# Substitutions in a minibinder against a CaMKII association-domain protein

The target is a protein containing a calcium/calmodulin-dependent protein kinase II (CaMKII) association domain, and the sequence used here may cover only one domain of it.

Target sequence: MLCYNTYNLADYAATVHLFHLRRRDAMTETCQNPTIETYADTELACLAGAKAALYRWAATVATRDVDQVLALYAPDAILVPTLSNQVRDCDDSRRNYFENFLANDGLVCDIQLFKKRVSRKLGTVVVGGQYTFVFRDDGEQRVVPARFLFTFERIDQQWLITGHHSSIEA

The binding site centers on a target helix that presents nonpolar Leu44, Leu47, Ala48 and Ala52, aromatic Tyr55, and positively charged Lys51 and Arg56. Nearby strands and a loop add Lys116, Arg154 and Gln157. The binder is a helical miniprotein of 85 residues.

Starting binder sequence: VSDEAVERAVGGDLEDIVDLLAKHANSPESIEIFRRVMEAMARRGYSEEDLVKIHEAFEGMLGYPPKVDEEAARILEETLARMRQ

Modelled complex:
């Protein structure tokens, strides 16, 4: 039984996930004070969600499935890609970009290093770093190191990309 | 994932553990890596609270809101039971 009189992120999250171990019920009006912190609001949870989303993006790019890649972006996400002067701010414009980008044979993305900024208050994570794309072009291997900045937001039931800039190293 | 990589992550802080798990969250081996992490954390004397935090983070990698994965929950329960002996 979860204690109705006290909530905190650890106790609430633990009880939800360990329901079979122990069940508690408690009702208290004091648990309705503002700033009751849930698991989803902790810095560790935000970091976990955003990092999983980053690696999911890289894995999904390697599938070369346009629909699956687009599903990782919020409907109004901003994409500023290396190989286009067009800023992509809707599903159709992002689709146009990825139809060409994912046509590269054998495409893989290797995340090399990154730094992050977590905002628990906003439910956002900014991740900036380096990745390398490897693909075949007329039978030759191409290796393209690049820099990225992603913004991730917790939207509904998912950590989605809301901003993505990519540039080739100078 | 090598045993050395698991021990290296568990020898760091909770963020290092999350890094390892997140990198492999989309892999069919994700649950087994989680098991090895739980076992290593228990051996190193992590608190029960820390094990729960890592389990919650792992479930969050599978989706939001976190979904109970029956096998991951069993792994945590068994690990906690061993630590309480």

At the outset, the binder's second helix lies against the target helix, while its fourth helix and the following loop extend the interface. All structures and binding outcomes described here are computational estimates, and none has been measured. Each design makes one substitution in the parent sequence, meaning the best sequence so far, and is compared with it.

## Tyr64→Thr

Tyr64→Thr leaves predicted affinity essentially unchanged. In the loop after the binder's fourth helix, tyrosine touches target Ala40, Arg154 and Gln157 and shares a backbone hydrogen bond with Gln157. The smaller threonine has no lasting contact. As the binder adjusts, its Asp19 gains a hydrogen bond to target Tyr55, while some contacts with target Lys51 disappear. The ring seems dispensable, but with no advantage to the substitution, Tyr64 stays.

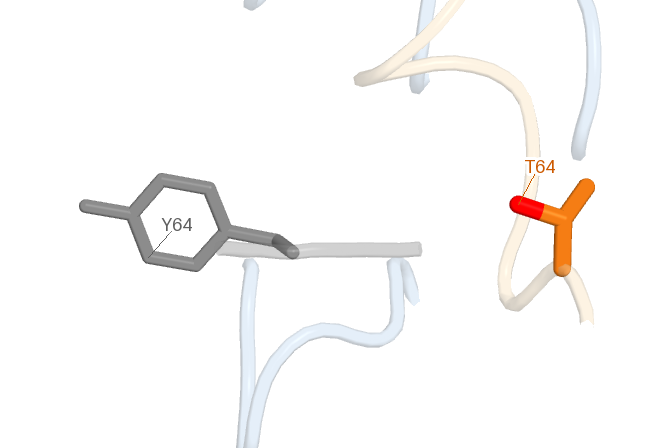
Tyr64→Thr with the old binder overlaid on the new pose; close-ups show old side chains in gray, new ones in orange and target residues in blue, though none is near enough here. Throughout, dashed lines are the polar contacts of just the one model drawn; the description keeps to bonds found in a majority of the models.

## Val18→Phe

Val18→Phe is predicted to diminish binding sharply. Valine, on the binder's second helix, fits against target Leu44 and Ala48, whereas the phenylalanine design cannot be placed reliably on the target. Both side chains are hydrophobic, so the likely problem is the ring's bulk between closely spaced helices.

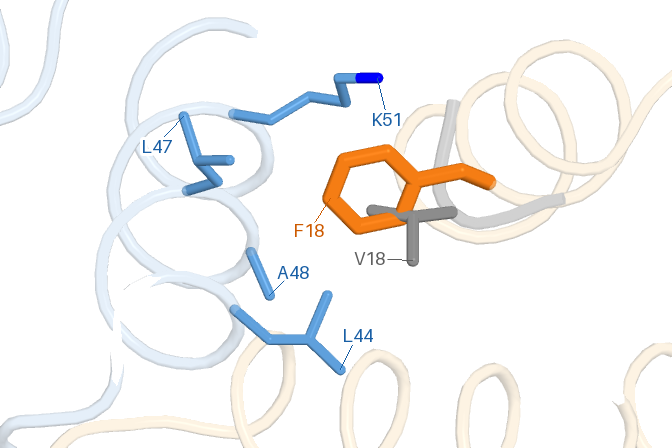
Val18→Phe beside target Leu44, Leu47, Ala48 and Lys51.

## Lys23→Phe

With Lys23→Phe, predicted affinity falls steeply. This second-helix lysine rests against target Tyr55, and replacing it leaves the binding arrangement uncertain. Two aromatic rings can pair well, but a flexible, positively charged chain may suit this tyrosine better than a rigid ring does.

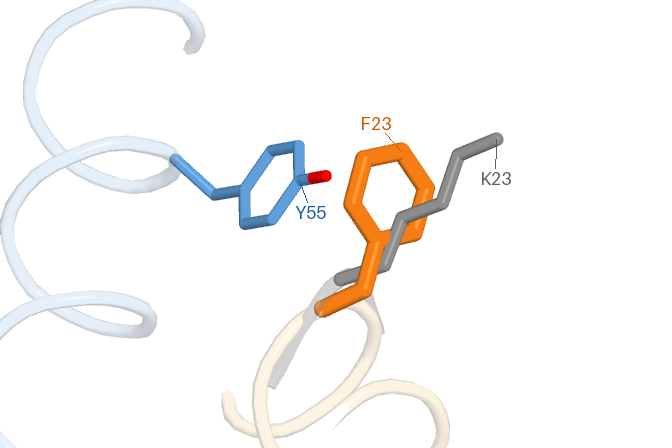
Lys23→Phe overlaid on the parent's pose, with target Tyr55.

## Ala22→Val

Ala22→Val is computed to be strongly unfavorable. Alanine's methyl group, on the binder's second helix, nestles against target Lys51 and Ala52. With valine, no convincing complex emerges, suggesting that even a small branched side chain is too much for this space.

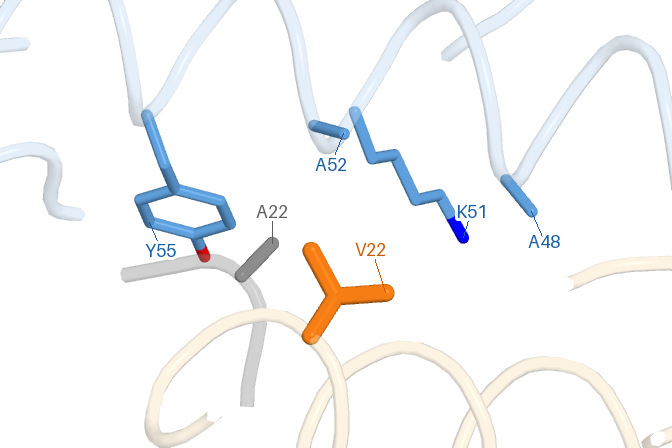
Ala22→Val among target Ala48, Lys51, Ala52 and Tyr55.

## Glu56→Asp

The Glu56→Asp design is about level with the parent sequence by the score. On the binder's fourth helix, glutamate contacts target His17 and Tyr39, with a backbone hydrogen bond to the latter. The shorter aspartate still touches Tyr39 and forms a salt bridge with target Arg23, while a shift brings binder Tyr64 against target Gln158. Gains and losses appear to cancel, and Glu56 is retained.

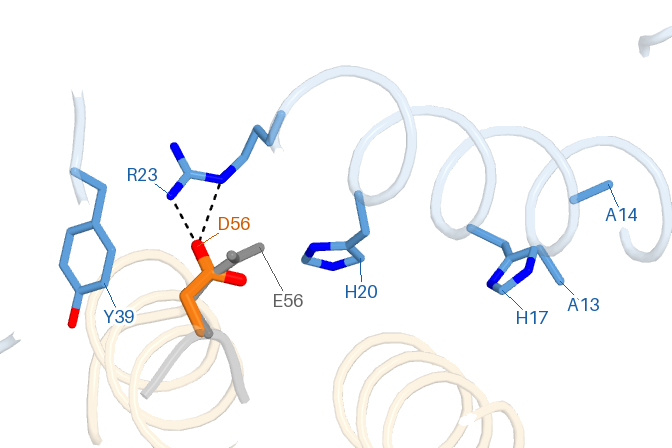
Glu56→Asp with nearby target residues, including His17, Arg23 and Tyr39.

## Asn26→Glu

Asn26→Glu is predicted to boost binding. In the loop after the binder's second helix, neutral asparagine already lies against target Arg56. Glutamate keeps that contact and adds a salt bridge. This charge pairing plausibly outweighs the salt bridge lost between binder Glu15 and target Lys51 as the binder resettles. Glu26 becomes part of the parent sequence.

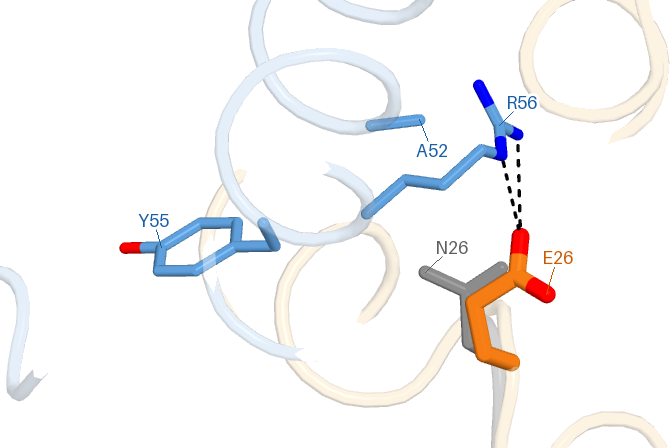
Asn26→Glu near target Ala52, Tyr55 and Arg56.

## Ala22→Trp

Predicted affinity falls greatly with Ala22→Trp. In the updated parent sequence, this alanine meets target Lys51, Ala52 and Tyr55, but the tryptophan design has no dependable docking arrangement. Its large double ring probably cannot fit where valine already seems crowded.

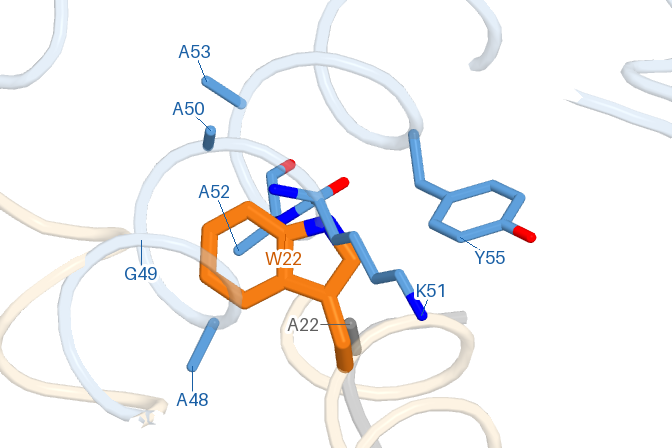
Ala22→Trp overlaid on the parent's pose, with target residues including Ala48, Lys51, Ala52 and Tyr55.

## Ala22→Asp

Ala22→Asp is far inferior by the score. Aspartate could in principle pair with target Lys51, yet alanine's snug contacts give way to an ill-defined complex. Added bulk is a plausible explanation for all three replacements at this position, and burying a charge may impose a further cost here.

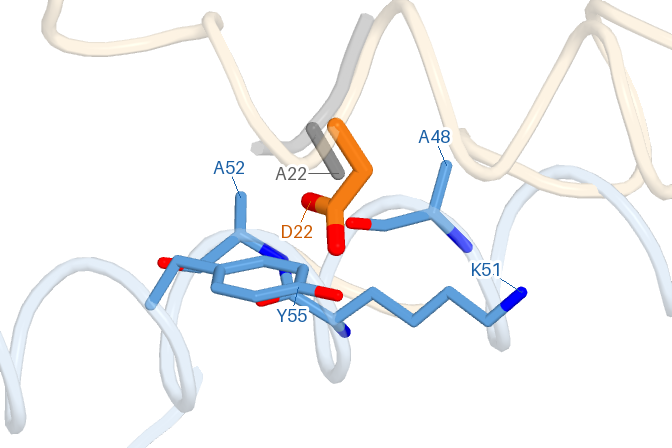
Ala22→Asp overlaid on the parent's pose, with target Ala48, Lys51, Ala52 and Tyr55.

## Pro65→Val

Pro65→Val is predicted to diminish binding severely. The binder's loop proline touches target Gln157, while the valine design lacks a trustworthy placement. Proline restricts backbone rotation, so it may hold this loop in a useful shape that valine does not preserve.

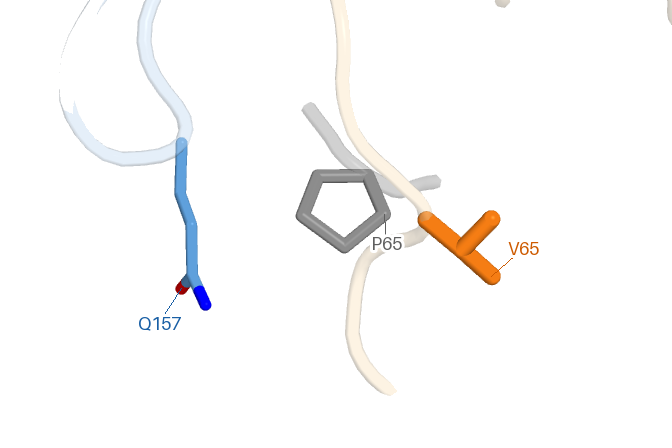
Pro65→Val overlaid on the parent's pose, with target Gln157.

## Lys23→Phe alongside Glu26

Lys23→Phe, now made in the parent sequence carrying Glu26, is again computed to be highly unfavorable. Lysine lies along target Tyr55 as before, and phenylalanine leaves the binder's position unresolved. The neighboring salt bridge apparently cannot compensate.

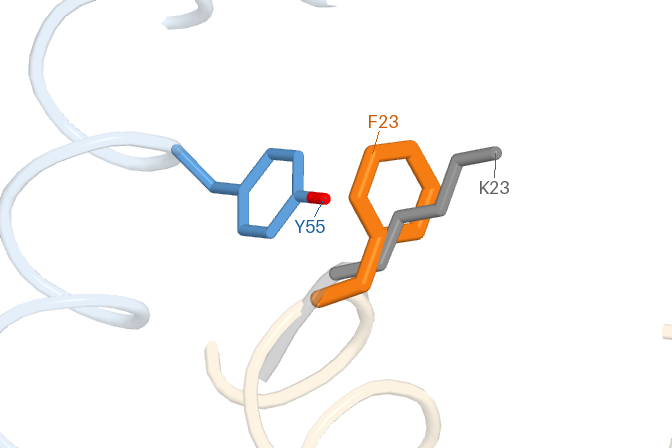
Lys23→Phe overlaid on the pose of the Glu26 parent, with target Tyr55.

## Ala25→Lys

With Ala25→Lys, predicted affinity rises. Neither residue at this binder loop position makes a persistent target contact in this comparison. The binder moves, however: its Glu15 gains a backbone hydrogen bond to target Lys51, its Asp19 meets target Phe114, and its Glu56 meets target Tyr39. The benefit may therefore be indirect. Lys25 is carried forward with Glu26.

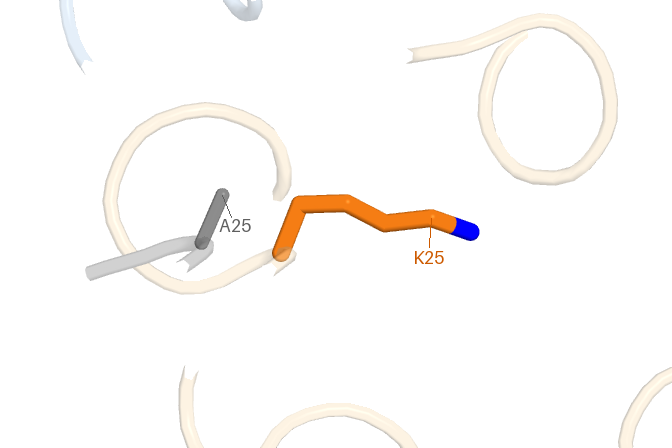
Ala25→Lys, with no target residue close enough to draw.

## Asp69→Leu

Asp69→Leu is predicted to boost binding substantially. On the binder's fifth helix, neither aspartate nor leucine engages the target consistently, but the binder adopts a different orientation. Leucine removes a charge and generally favors helices more than aspartate does, which might alter how the binder presents its surface. Direct contacts do not explain the gain. Leu69 joins Lys25 and Glu26 in the parent sequence.

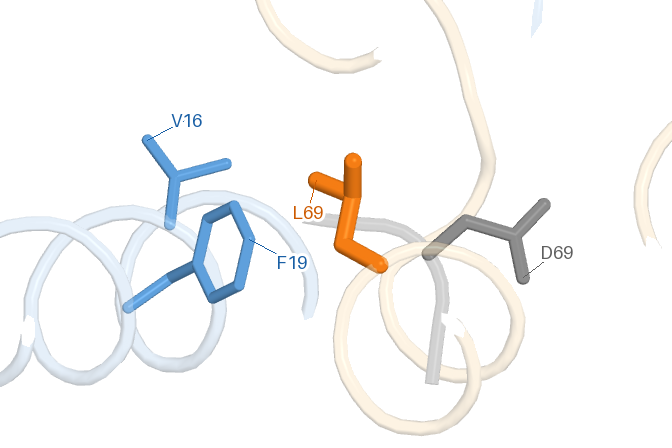
Asp69→Leu with target Val16 and Phe19.

## Leu62→Ala

The Leu62→Ala design is inferior by the score. In the parent's new orientation, this loop leucine lies against target Arg154, Gln157, Gln158 and Trp159. Alanine maintains none of these contacts, and the binder docks differently. Leucine's length probably lets it reach the tryptophan and the nonpolar portions of its neighbors.

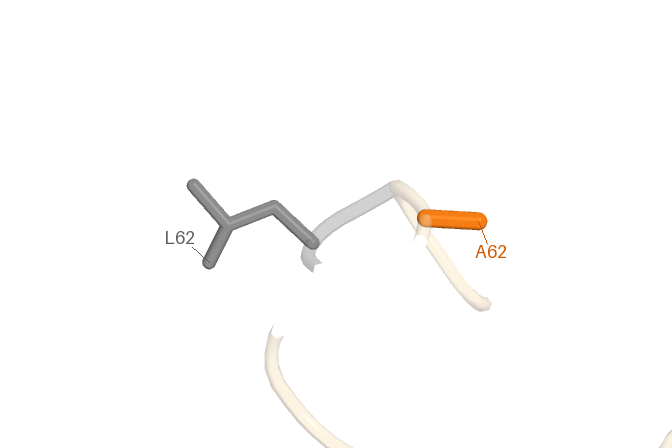
Leu62→Ala with the old binder overlaid on the new pose and no target residue within drawing range.

## Lys53→Glu

Lys53→Glu makes predicted affinity fall sharply. Lysine, on the binder's fourth helix, contacts target Asp41, whereas glutamate finds no stable partner and the complex rearranges. Binder Glu56 is already close to Asp41, so swapping a positive charge for another negative one likely makes this region repulsive.

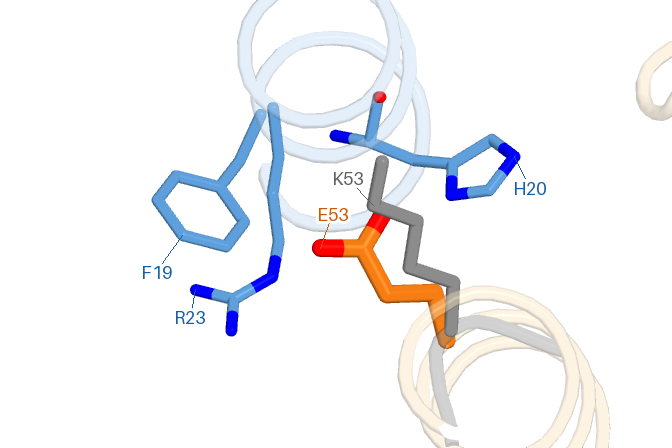
Lys53→Glu with the old binder overlaid on the new pose, near target Phe19, His20 and Arg23.

## Glu59→Leu

Glu59→Leu is computed to be roughly neutral. The fourth-helix glutamate has no regular target partner, while leucine reaches target Tyr12. An accompanying shift also separates the like charges of binder Glu56 and target Asp41. These changes look helpful but bring no clear net advantage, so the parent sequence keeps Glu59.

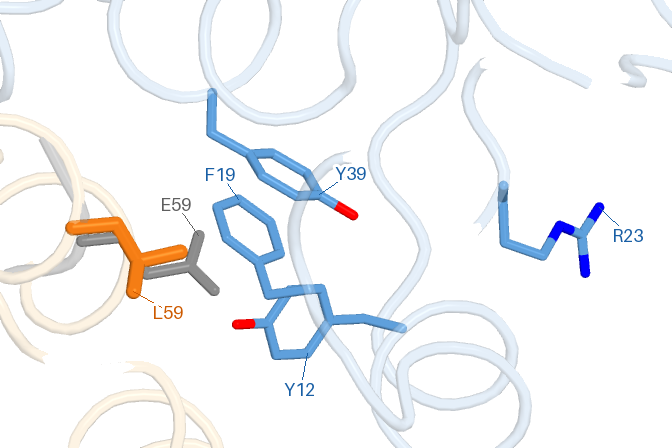
Glu59→Leu with target Tyr12, Phe19, Arg23 and Tyr39.

## Ala57→Val

Ala57→Val is predicted to diminish binding. Alanine, on the binder's fourth helix, touches target Leu44, and valine reaches both Leu44 and Ala48. The binder is displaced, though, and its Asp19 no longer nestles against target Lys51. The extra bulk seems to gain a local contact at the expense of the wider fit.

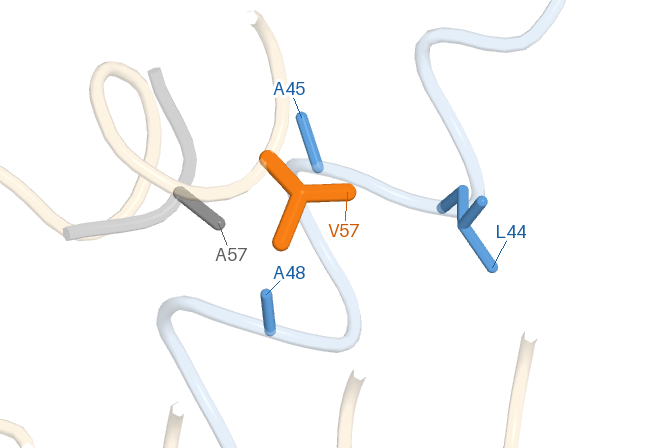
Ala57→Val beside target Leu44, Ala45 and Ala48.

## Pro65→Ile

Pro65→Ile is computed to be unfavorable. In the current parent sequence, this loop proline has no sustained target contact. Isoleucine only grazes target Tyr4, and the binder sits differently. Together with the valine result, this suggests that proline matters mainly for backbone shape.

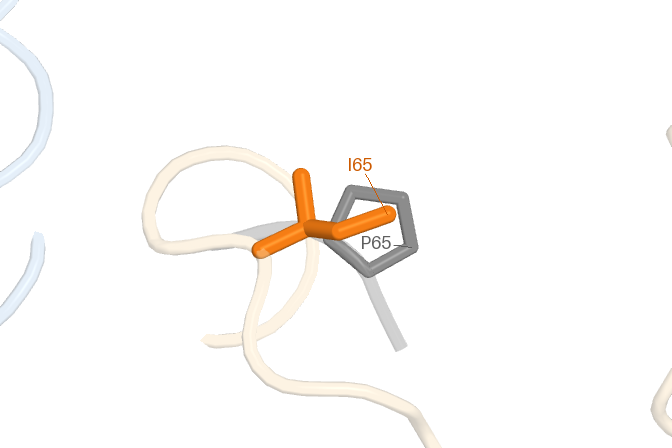
Pro65→Ile with the old binder overlaid on the new pose and no target residue near enough to show.

## Glu59→Phe

By the score, Glu59→Phe is far inferior to the parent sequence. Neither side chain holds a target contact from this fourth-helix position, but the binder moves. Its Val18 gains contact with target Leu47, and its Glu56 leaves target Asp41 and meets Tyr39. Meanwhile, binder Gly60 loses its backbone hydrogen bond to target Trp159, and binder Met61 loses contact with target Ala52. Those losses may dominate. Since leucine is tolerated here, the ring's size or shape is a likelier cause than removal of the charge.

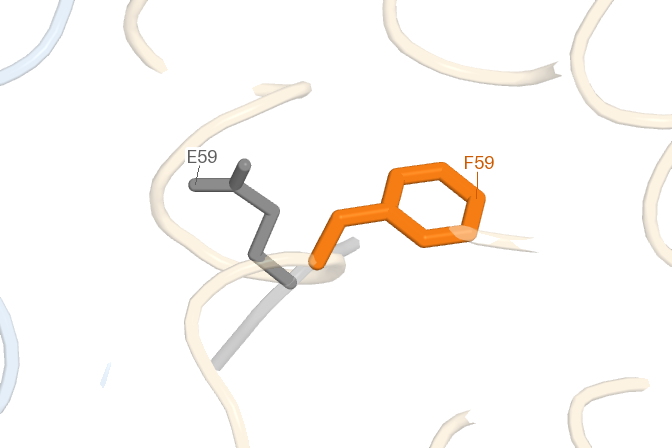
Glu59→Phe with the old binder overlaid on the new pose and no target residue close enough to appear.

## The best design

The best design combines Ala25→Lys, Asn26→Glu and Asp69→Leu. It is far superior to the starting sequence by the score, and its interface is predicted with confidence.

Final binder sequence: VSDEAVERAVGGDLEDIVDLLAKHKESPESIEIFRRVMEAMARRGYSEEDLVKIHEAFEGMLGYPPKVLEEAARILEETLARMRQ

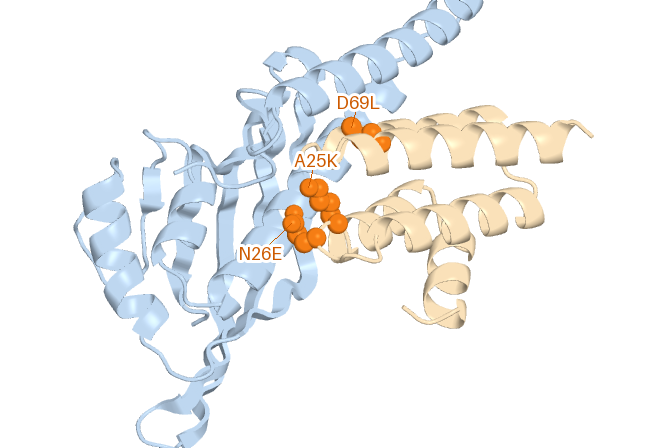
The final complex, with the target in pale blue, the binder in pale orange and the substituted side chains Lys25, Glu26 and Leu69 as orange spheres.

## What this target wants from a binder

The predictions favor a close nonpolar fit along the target helix. Binder Leu14, Val18, Ala22, Ala57 and Met61 cover target Leu44, Ala48 and Ala52, with alanine preferred at positions 22 and 57 and valine over phenylalanine at 18. Beside this core, binder Leu62 provides a longer hydrophobic side chain for the patch around target Trp159, to which binder Gly60 makes a backbone hydrogen bond.

Around the edge, the predictions mostly favor complementary charges. Acidic binder residues Glu15, Asp19 and Glu26 pair with target Lys116, Lys51 and Arg56, respectively. Binder Lys53 faces target Asp41, and binder Lys23 lies against target Tyr55. The binder's Pro65, Leu69 and Lys25 seem to help indirectly, although Lys25 ends up touching target Ala52, close to the like charge of Arg56.

The substitutions to avoid, according to these predictions, are added bulk at binder positions 18, 22 and 57, phenylalanine at 23 or 59, a negative charge at 53, a shortened side chain at 62, and a branched residue in place of Pro65.